The target is the RPA-interacting protein from Opiinae.

Target sequence: MANIVGSPQFALKMKTREAVKKIKSGSPKFQEVLRQRCRDRMREKRRVLFDARRAGVFQNNSESIQETLTEIVRQELSDLTTISVDNNTGNSEIFNEPLTEEEIFELEAEMLADEEQWIFQEYEKILENDDEMLKAYVEESLKASVVCPICEKSGLTENPGSFQCPACKLCLPARCSLSQLANTIESQLAAHSRACPGQTLFLTLPENYTLSLYVTCETCQCFSLIL

Starting binder sequence: SGRLRRLQRRLRRMNISVATPEEIMALARQMMEAARAAGRRKAYGVAHYIFLKAEEMQAAQRAGEYEEAARIRRELAENKEYYLRQMGN

Modelled complex:
């Protein structure tokens, strides 16, 4: 078709071929310009590709990345020859020859490695953020949440050297942190529940010139020190 | 009940400083039964503790650890009074 020969796309293709012929293939200047343009284009697309992968759009990440890189290199190579033609009067850089297959392969491999590194870094950021959110949630759930085991009317407050209940005036020596006390109580109750269906009871008892906290059960006759 | 009052009188009269570990253990069993019958769960637990400490005192005496036995005996006196408070005196 004469239309194919006369079309803008065909004319661009012919001009591209001639411009690449004018610049020696593999020249440092051409490769650096092409490399930079490809990097910039991939930076524009990398977030969209990453988010699409997380949404489940792609099942094979390597194929998507490689296809994108190949298309970027193809587009930027074409655009460079087009730009050179459009810039006839002001720009003396003329691309004489296309890149060799080896040069294209090396560019794509370099960019693939860069993108894989960026992806690993993004996943590491996501994992760190999720871990921090989980730690914060767990800490808030466990924070200062010990209901007085004796009266069950108020939470224990931690003072220097003691745990105190404002409702029943219980005062226990603080031999551990409030969090550690909560964990010990929960662990003992869970262990008892696995072994015995009876109801537990918490007691304070004068012992060694202070108070000790015990958990006991009439059914199994357990008698365990808590604090 | 009449048995509770008799037990309370016996408890007030028992001198922990001279009772044998075996006598304290036997009384602790009666204290546990009285607390159970009265529905006093804390008192039951205190009586149970007194029994266990009397066992420790017996073991200490048999091992010749008389200082440890004396220490336990002093704690038992406090715990006897605590039991009576939990029973409602």
């Amino acid at each position: 078709m004469a239309n194919i020969v006369g079309s803008p796309q065909f004319a661009l293709k012919m001009k591209t071929r001639e411009a690449v012929k004018k610049i020696k293939s593999g020249s440092p200047k051409f490769q650096e310009v092409l490399r930079q343009r490809c990097r910039d284009r991939m930076r524009e697309k990398r977030r969209v590709l990453f988010d699409a992968r997380r949404a489940g759009v792609f099942q094979n990440n390597s194929e998507s990345i490689q296809e994108t890189l190949t298309e970027i290199v193809r587009q930027e190579l074409s655009d460079l020859t087009t730009i050179s033609v459009d810039n006839n009067t002001g720009n003396s850089e003329i691309f004489n020859e296309p890149l060799t297959e080896e040069e294209i392969f090396e560019l794509e491999a370099e960019m693939l490695a860069d993108e894989e590194q960026w992806i690993f870094q993004e996943y590491e950021k996501i994992l760190e953020n999720d871990d921090e959110m989980l730690k914060a949630y767990v800490e808030e759930s466990l924070k200062a949440s010990v209901v007085c085991p004796i009266c069950e009317k108020s939470g224990l407050t931690e003072n220097p050297g003691s745990f105190q209940c404002p409702a029943c005036k219980l005062c226990l020596p603080a031999r551990c942190s409030l969090s550690q006390l909560a964990n010990t109580i929960e662990s003992q109750l869970a262990a008892h529940s696995r072994a015995c269906p009876g109801q537990t009871l918490f007691l304070t008892l004068p012992e060694n010139y202070t108070l000790s906290l015990y958990v006991t059960c009439e059914t199994c006759q357990c008698f365990s020190l808590i604090l | 009940s009449g048995r509770l009052r008799r037990l309370q009188r016996r408890l007030r009269r028992m001198n922990i400083s001279v009772a044998t570990p075996e006598e304290i253990m036997a009384l602790a069993r009666q204290m546990m039964e009285a607390a159970r019958a009265a529905g006093r769960r804390k008192a039951y637990g205190v009586a149970h503790y007194i029994f266990l400490k009397a066992e420790e005192m017996q073991a200490a005496q048999r091992a010749g650890e008389y200082e440890e036995a004396a220490r336990i005996r002093r704690e038992l006196a406090e715990n006897k009074e605590y039991y009576l408070r939990q029973m409602g005196n």

Nothing was measured in a lab: every structure and every effect described here is a computed prediction.

The first candidate, L52F/E75G, was predicted to bind far more weakly than the starting design, which remained the baseline. Binder L52, on helix 3, had rested against target F223, while E75, on helix 4, lay along target E207 and hydrogen-bonded to the N208 backbone. The variant could not be placed reliably. Phenylalanine may have crowded F223, and glycine both removes a side chain and tends to loosen a helix.

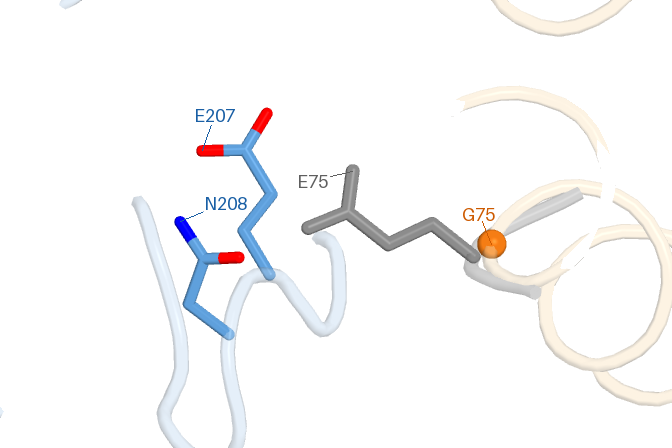
E75G is shown near target E207 and N208, with the old side chain in gray, the new one in orange and target residues in blue. The close-ups each come from a single predicted structure, whose polar contacts are dashed; some don't hold up in repeat predictions, and the text doesn't count them.

M32E/H48R was also expected to hurt binding badly. Binder M32, on helix 2, had only grazed target Q221, but H48, on helix 3, hydrogen-bonded to Q221 and sat against both it and F223. No dependable complex emerged. Two charged side chains may have been hard to accommodate at this partly nonpolar patch.

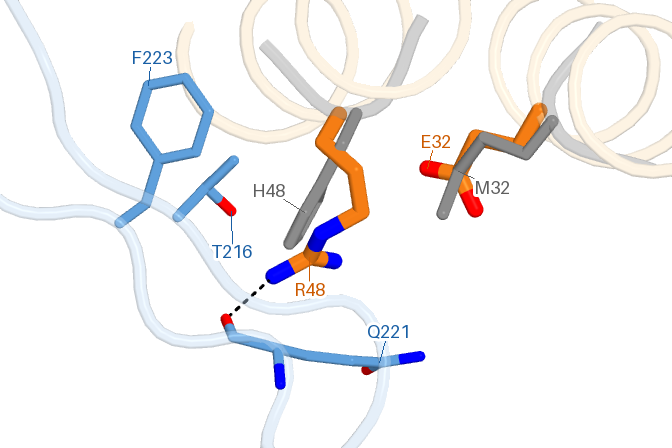
H48R and M32E are shown with target T216, Q221 and F223.

R41Y/L52M was computed to be strongly unfavorable. From helix 3, binder R41 had reached the backbone of target loop residues Q199 and T200 and leaned on Q199 and L201. Tyrosine lacks arginine's flexible reach and multiple hydrogen-bond donors, and methionine changes the shape offered to target F223. Either could matter, since the variant's position on the target was uncertain.

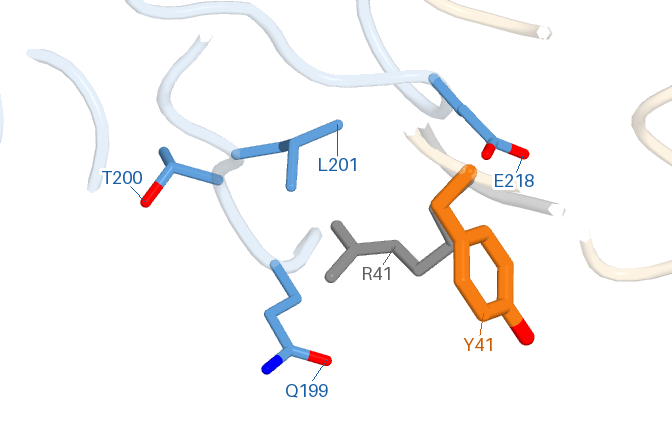
R41Y, laid onto the baseline's pose, is shown with target Q199, T200, L201 and E218.

With E78V/N79I, predicted binding again fell sharply. Both positions lie on binder helix 4, where E78 had met target P206 and N79 had brushed L205 and P206. Nonpolar replacements might seem suited to those neighbors, but no trustworthy pose resulted. Valine and isoleucine branch close to the backbone, so an adjacent pair may have strained the helix.

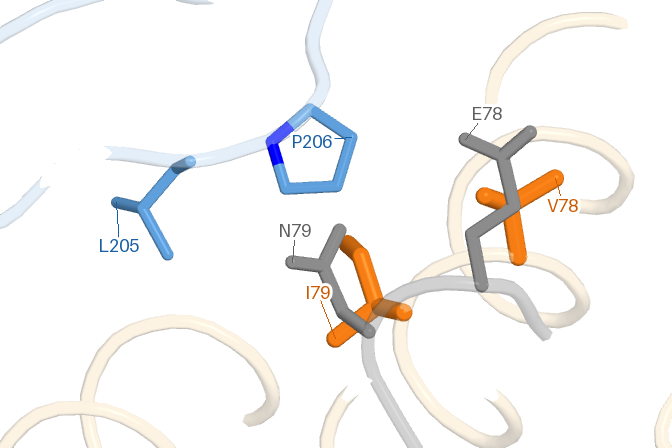
E78V and N79I are overlaid on the baseline's pose beside target L205 and P206.

Y44L/Y82F was predicted to impair binding severely. Binder Y44, on helix 3, had lain against target E218 and hydrogen-bonded to Q221. Y82, on helix 4, had bonded to the target T204 backbone and touched L205. Both edits removed a hydroxyl, and the loss of polar anchors on both helices at once may explain why the binder found no settled position.

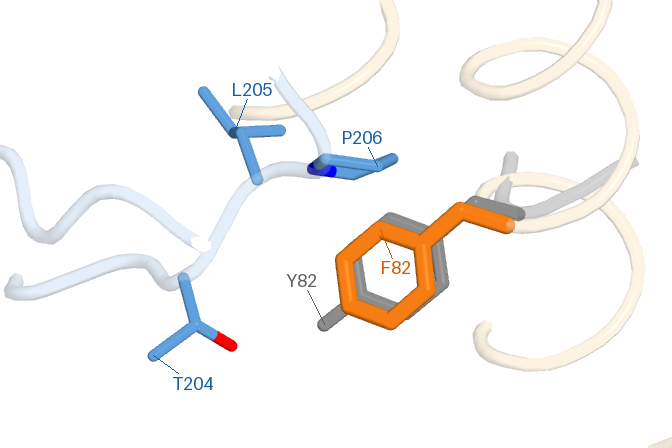
Y82F is shown with target T204, L205 and P206.

Y44A/L52I was predicted to bind more weakly, though it retained a modelled pose. Binder A44 gave up the hydrogen bond to target Q221 and only skimmed E218, whereas I52 still met F223. Elsewhere, binder Y82 gained contact with target P206, and R41 lost its bond to the T200 backbone. The smaller footprint at position 44 is a plausible cost, but isoleucine's different shape could also have contributed.

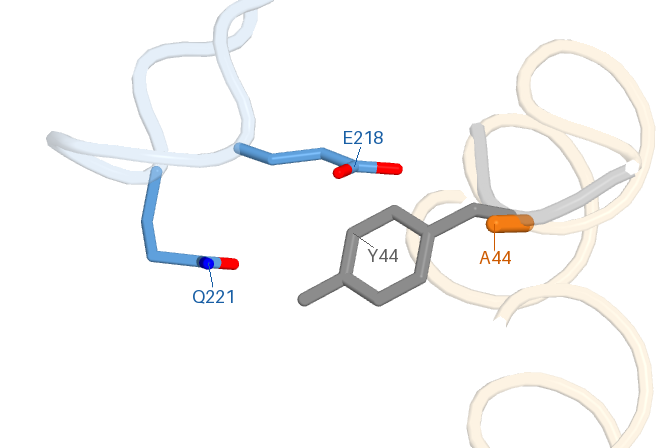
Y44A is shown beside target E218 and Q221.

Y44W/K53L was computed to be highly unfavorable. Tryptophan put a larger ring where binder Y44 had contacted target E218 and Q221, and leucine removed the charge with which K53, on helix 3, had formed a salt bridge to target E207. The model offered no credible arrangement. Leaving that glutamate without its positive partner is one possible reason.

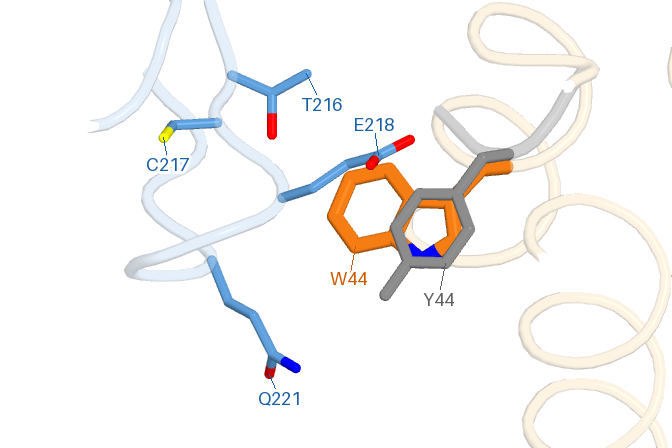
Y44W is shown with target T216, C217, E218 and Q221.

K42Q/E75S was expected to hurt binding. Binder K42, on helix 3, had simply rested on target L203. Glutamine kept that contact, reached I150, and hydrogen-bonded to the F202 and T204 backbones and to T204 itself. Binder Y44 also gained a bond to target E218, and Y82 added a bond to T204 and contact with P206. However, S75 made no lasting contact, R41 lost its backbone bonds, and Y44 released Q221. The new interactions apparently did not repay these losses, and the starting design stayed the baseline.

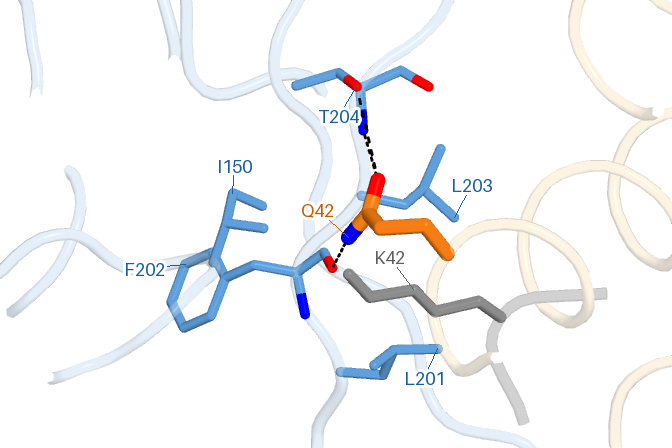
K42Q is shown among target I150, L201, F202, L203 and T204.

Y49E/E75G was predicted to weaken binding drastically, and it gave no reliable complex. Binder Y49, on helix 3, had nestled against target L205, Y214 and F223 while hydrogen-bonding to E207. Glutamate would bring a negative charge to that largely nonpolar surface, close to the already negative E207. That looks like a poor match, although glycine also removed the side chain that had reached the target N208 backbone.

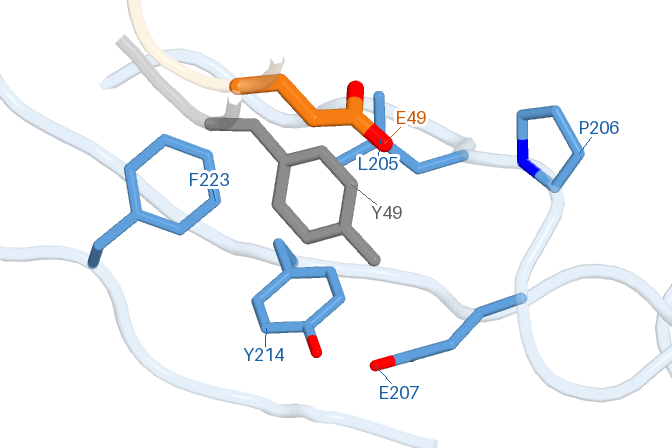
Y49E, placed on the baseline's pose, is shown with target L205, P206, E207, Y214 and F223.

E78I/Y82I was likewise expected to hurt greatly. It put isoleucines on successive turns of binder helix 4, replacing the glutamate beside target P206 and the tyrosine that had touched L205 and bonded to the T204 backbone. Their fit opposite the target strand may have been awkward, but with the pose unresolved, the contacts offer no explanation.

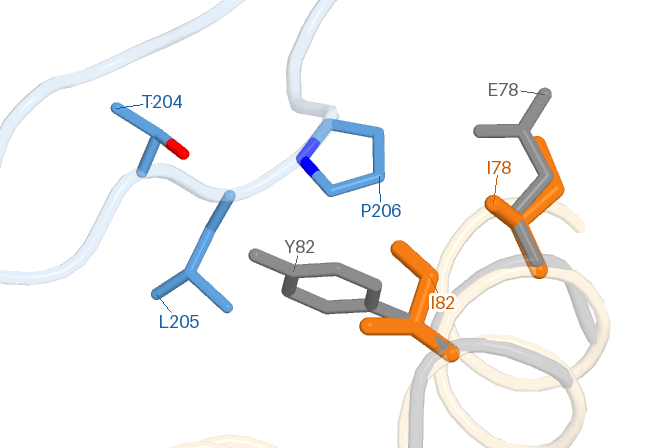
Y82I and E78I are superimposed on the baseline's pose near target T204, L205 and P206.

R74N/E75N was predicted to bind far more tightly and became the new baseline. On binder helix 4, R74 had only grazed target Y209, and N74 made no persistent contact. N75 lightly touched P206 and E207, without the former bond to the N208 backbone. Binder Y82 gained contact with target P206, while R41 lost its bond to T200. These contacts hardly explain so large a gain. Removing a negative charge beside target E207 may have relieved repulsion, but glycine and serine had also removed it, in candidates that fared worse. Any such benefit would depend on the replacement or its partner edit.

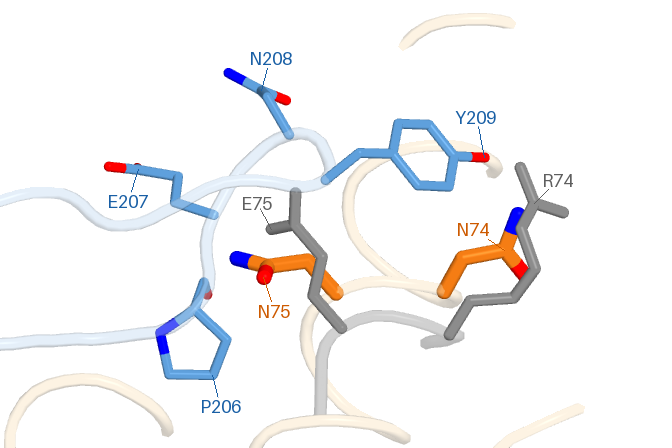
E75N and R74N are shown with target P206, E207, N208 and Y209.

Made on this new baseline, Y49F/N75Q was computed to be unfavorable. Binder F49 preserved the ring contacts with target L205, Y214 and F223 but could not hydrogen-bond to E207. The longer Q75 lay along E207 and bonded to the P206 and N208 backbones, while binder N79 lost its packing against P206. The missing hydroxyl may have mattered, or glutamine may have shifted helix 4 unhelpfully.

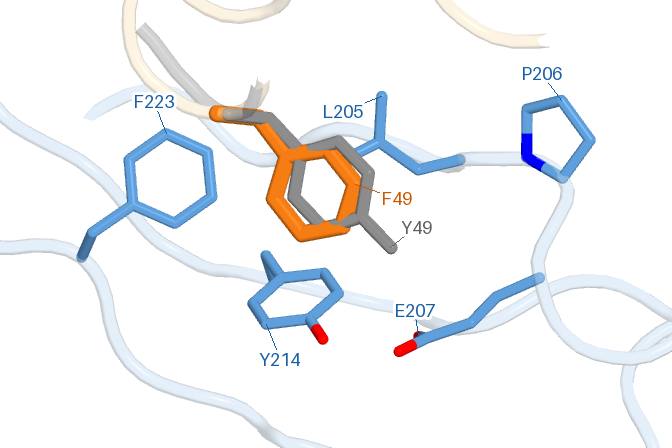
Y49F is shown with target L205, P206, E207, Y214 and F223.

Y49F/L52Q was predicted to impair binding heavily, leaving the binder without a well-defined position. Besides removing the hydroxyl that bonded to target E207, it put a polar amide where binder L52 had covered F223. Y49F had been compatible with a pose in the previous candidate, which casts suspicion on glutamine at this nonpolar contact, though the differing partner edits prevent a clean comparison.

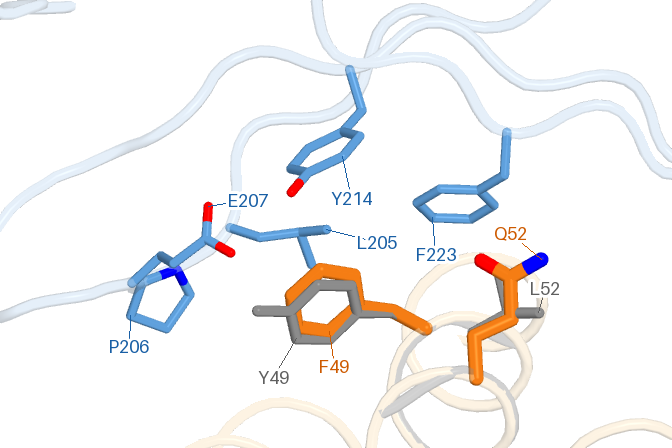
Y49F and L52Q are laid onto the baseline's pose, with target L205, P206, E207, Y214 and F223.

G45A/H48L was predicted to bind more weakly. On binder helix 3, G45 had sat just within reach of target L203 and F223, and alanine made firmer contact with L203. L48 still pressed against target Q221 and F223 but lost histidine's hydrogen bond to Q221. Binder N75 meanwhile gained contact with target E207 and bonds to N208. Nonpolar contact at position 48 may be insufficient, or the added methyl at 45 may have held the helix slightly away.

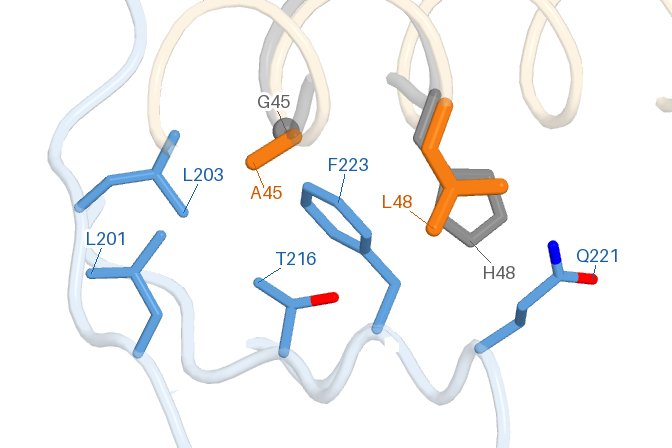
H48L and G45A are shown with target L201, L203, T216, Q221 and F223.

K42S/L52V was expected to hurt binding considerably. Both edits shortened side chains on binder helix 3. Where lysine had rested on target L203, serine only skimmed L201 and L203, and valine no longer held contact with F223. Binder H48 also lost its bond to target Q221. The helix appears to have been left with too little reach toward the target's nonpolar side chains.

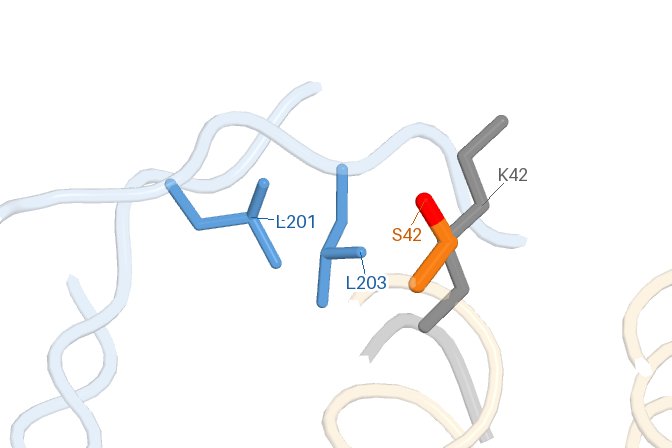
K42S is shown beside target L201 and L203.

K42I/Y44W was predicted to leave binding about unchanged and was not carried forward. Binder I42 left target L203 and just brushed L201, while W44 lay against C217 and E218 without bonding to Q221. Binder R41 regained its bond to the target T200 backbone, but the R36 salt bridge to E218 and the H48 bond to Q221 disappeared. Gains and losses seemingly balanced. Tryptophan could therefore be accommodated here, suggesting that K53L contributed to the poor result of Y44W/K53L, although that was made on a different baseline.

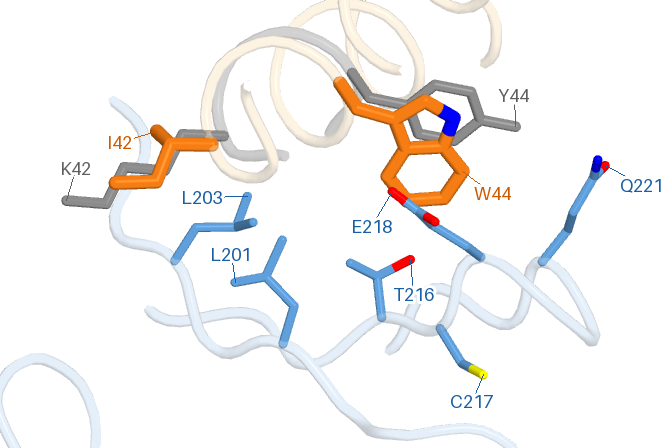
Y44W and K42I are shown with target L201, L203, T216, C217, E218 and Q221.

Y82V/M87F was predicted to improve binding and became the baseline, retaining R74N/E75N. On binder helix 4, V82 kept contact with target P206 but gave up L205 and the T204 backbone bond. Neither methionine nor phenylalanine at 87 consistently touched the target. Binder R41 bonded to the target T200 backbone again, N75 bonded to the N208 backbone, E78 moved from P206 to Y209, and N79 lost a backbone bond to P206. Helix 4 may have settled into a better position, through either edit or both. Since phenylalanine and isoleucine at 82 had appeared in much poorer candidates, dropping the tyrosine is no general recipe.

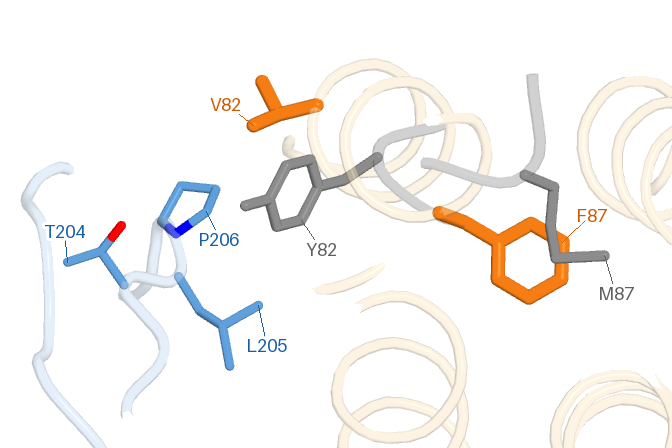
Y82V and M87F are shown with target T204, L205 and P206.

H48V/K53N was computed to be very unfavorable, and the baseline stood. Valine could not reproduce binder H48's hydrogen bond to target Q221 and offered less reach toward F223. Asparagine, shorter than lysine and neutral, could not preserve the salt bridge to target E207. No convincing pose remained, perhaps because helix 3 lost both polar anchors together.

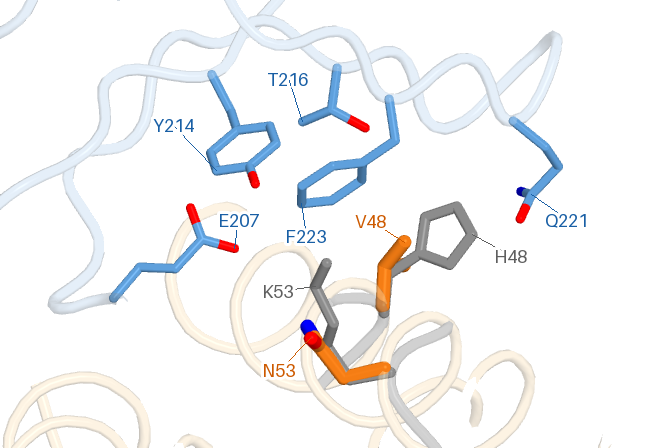
H48V and K53N are overlaid on the baseline's pose, with target E207, Y214, T216, Q221 and F223.

The best design overall carried R74N/E75N/Y82V/M87F, all on helix 4. It was predicted to bind far more tightly than the starting design, with a confidently modelled interface.

Final binder sequence: SGRLRRLQRRLRRMNISVATPEEIMALARQMMEAARAAGRRKAYGVAHYIFLKAEEMQAAQRAGEYEEAARIRNNLAENKEVYLRQFGN

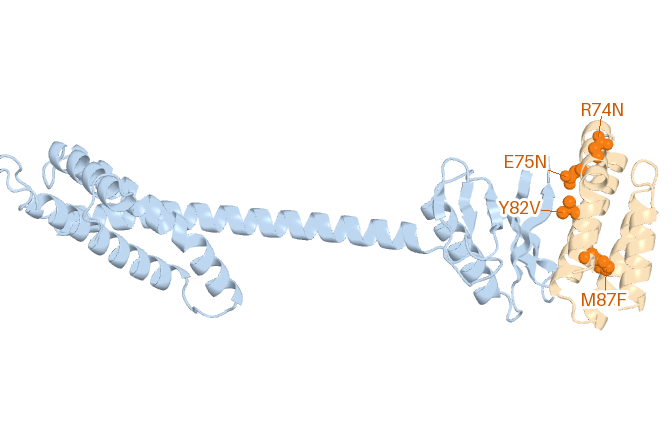
The final complex shows the target in pale blue and the binder in pale orange, with side chains that differ from the start as orange spheres.

The predictions favor a binder whose helix 3 covers the target's strand residues L205, Y214 and F223, with polar contacts around them. Binder position 49 suits a tyrosine, whose ring meets that patch while its hydroxyl reaches target E207. Position 52 suits a leucine against F223, and every candidate that replaced it fared worse. So did every candidate that replaced H48, which both packs and hydrogen-bonds at target Q221, or K53, the positive partner of E207. Binder R41 supplies a long hydrogen-bond donor for the target T200 backbone, and R36 pairs with E218. Position 44 appears to prefer a large aromatic side chain beside E218.

On helix 4, the predictions favor asparagines at binder positions 74 and 75, with N75 meeting target E207 and the N208 backbone, and the pairing of V82 with F87. In the final model, binder N79, V82 and Y83 gathered around target P206, Y83 also touched L205 and bonded to the P206 backbone, Q86 bonded to the T204 backbone, and E78 rested against Y209.

The predictions argue against charged or polar replacements facing the nonpolar patch, shortened side chains on helix 3, loss of the positive charge beside target E207, glycine at binder position 75, and β-branched residues at 78. Additional hydrogen bonds did not by themselves signal tighter predicted binding. Because every candidate carried two edits, these preferences for single positions remain inferences.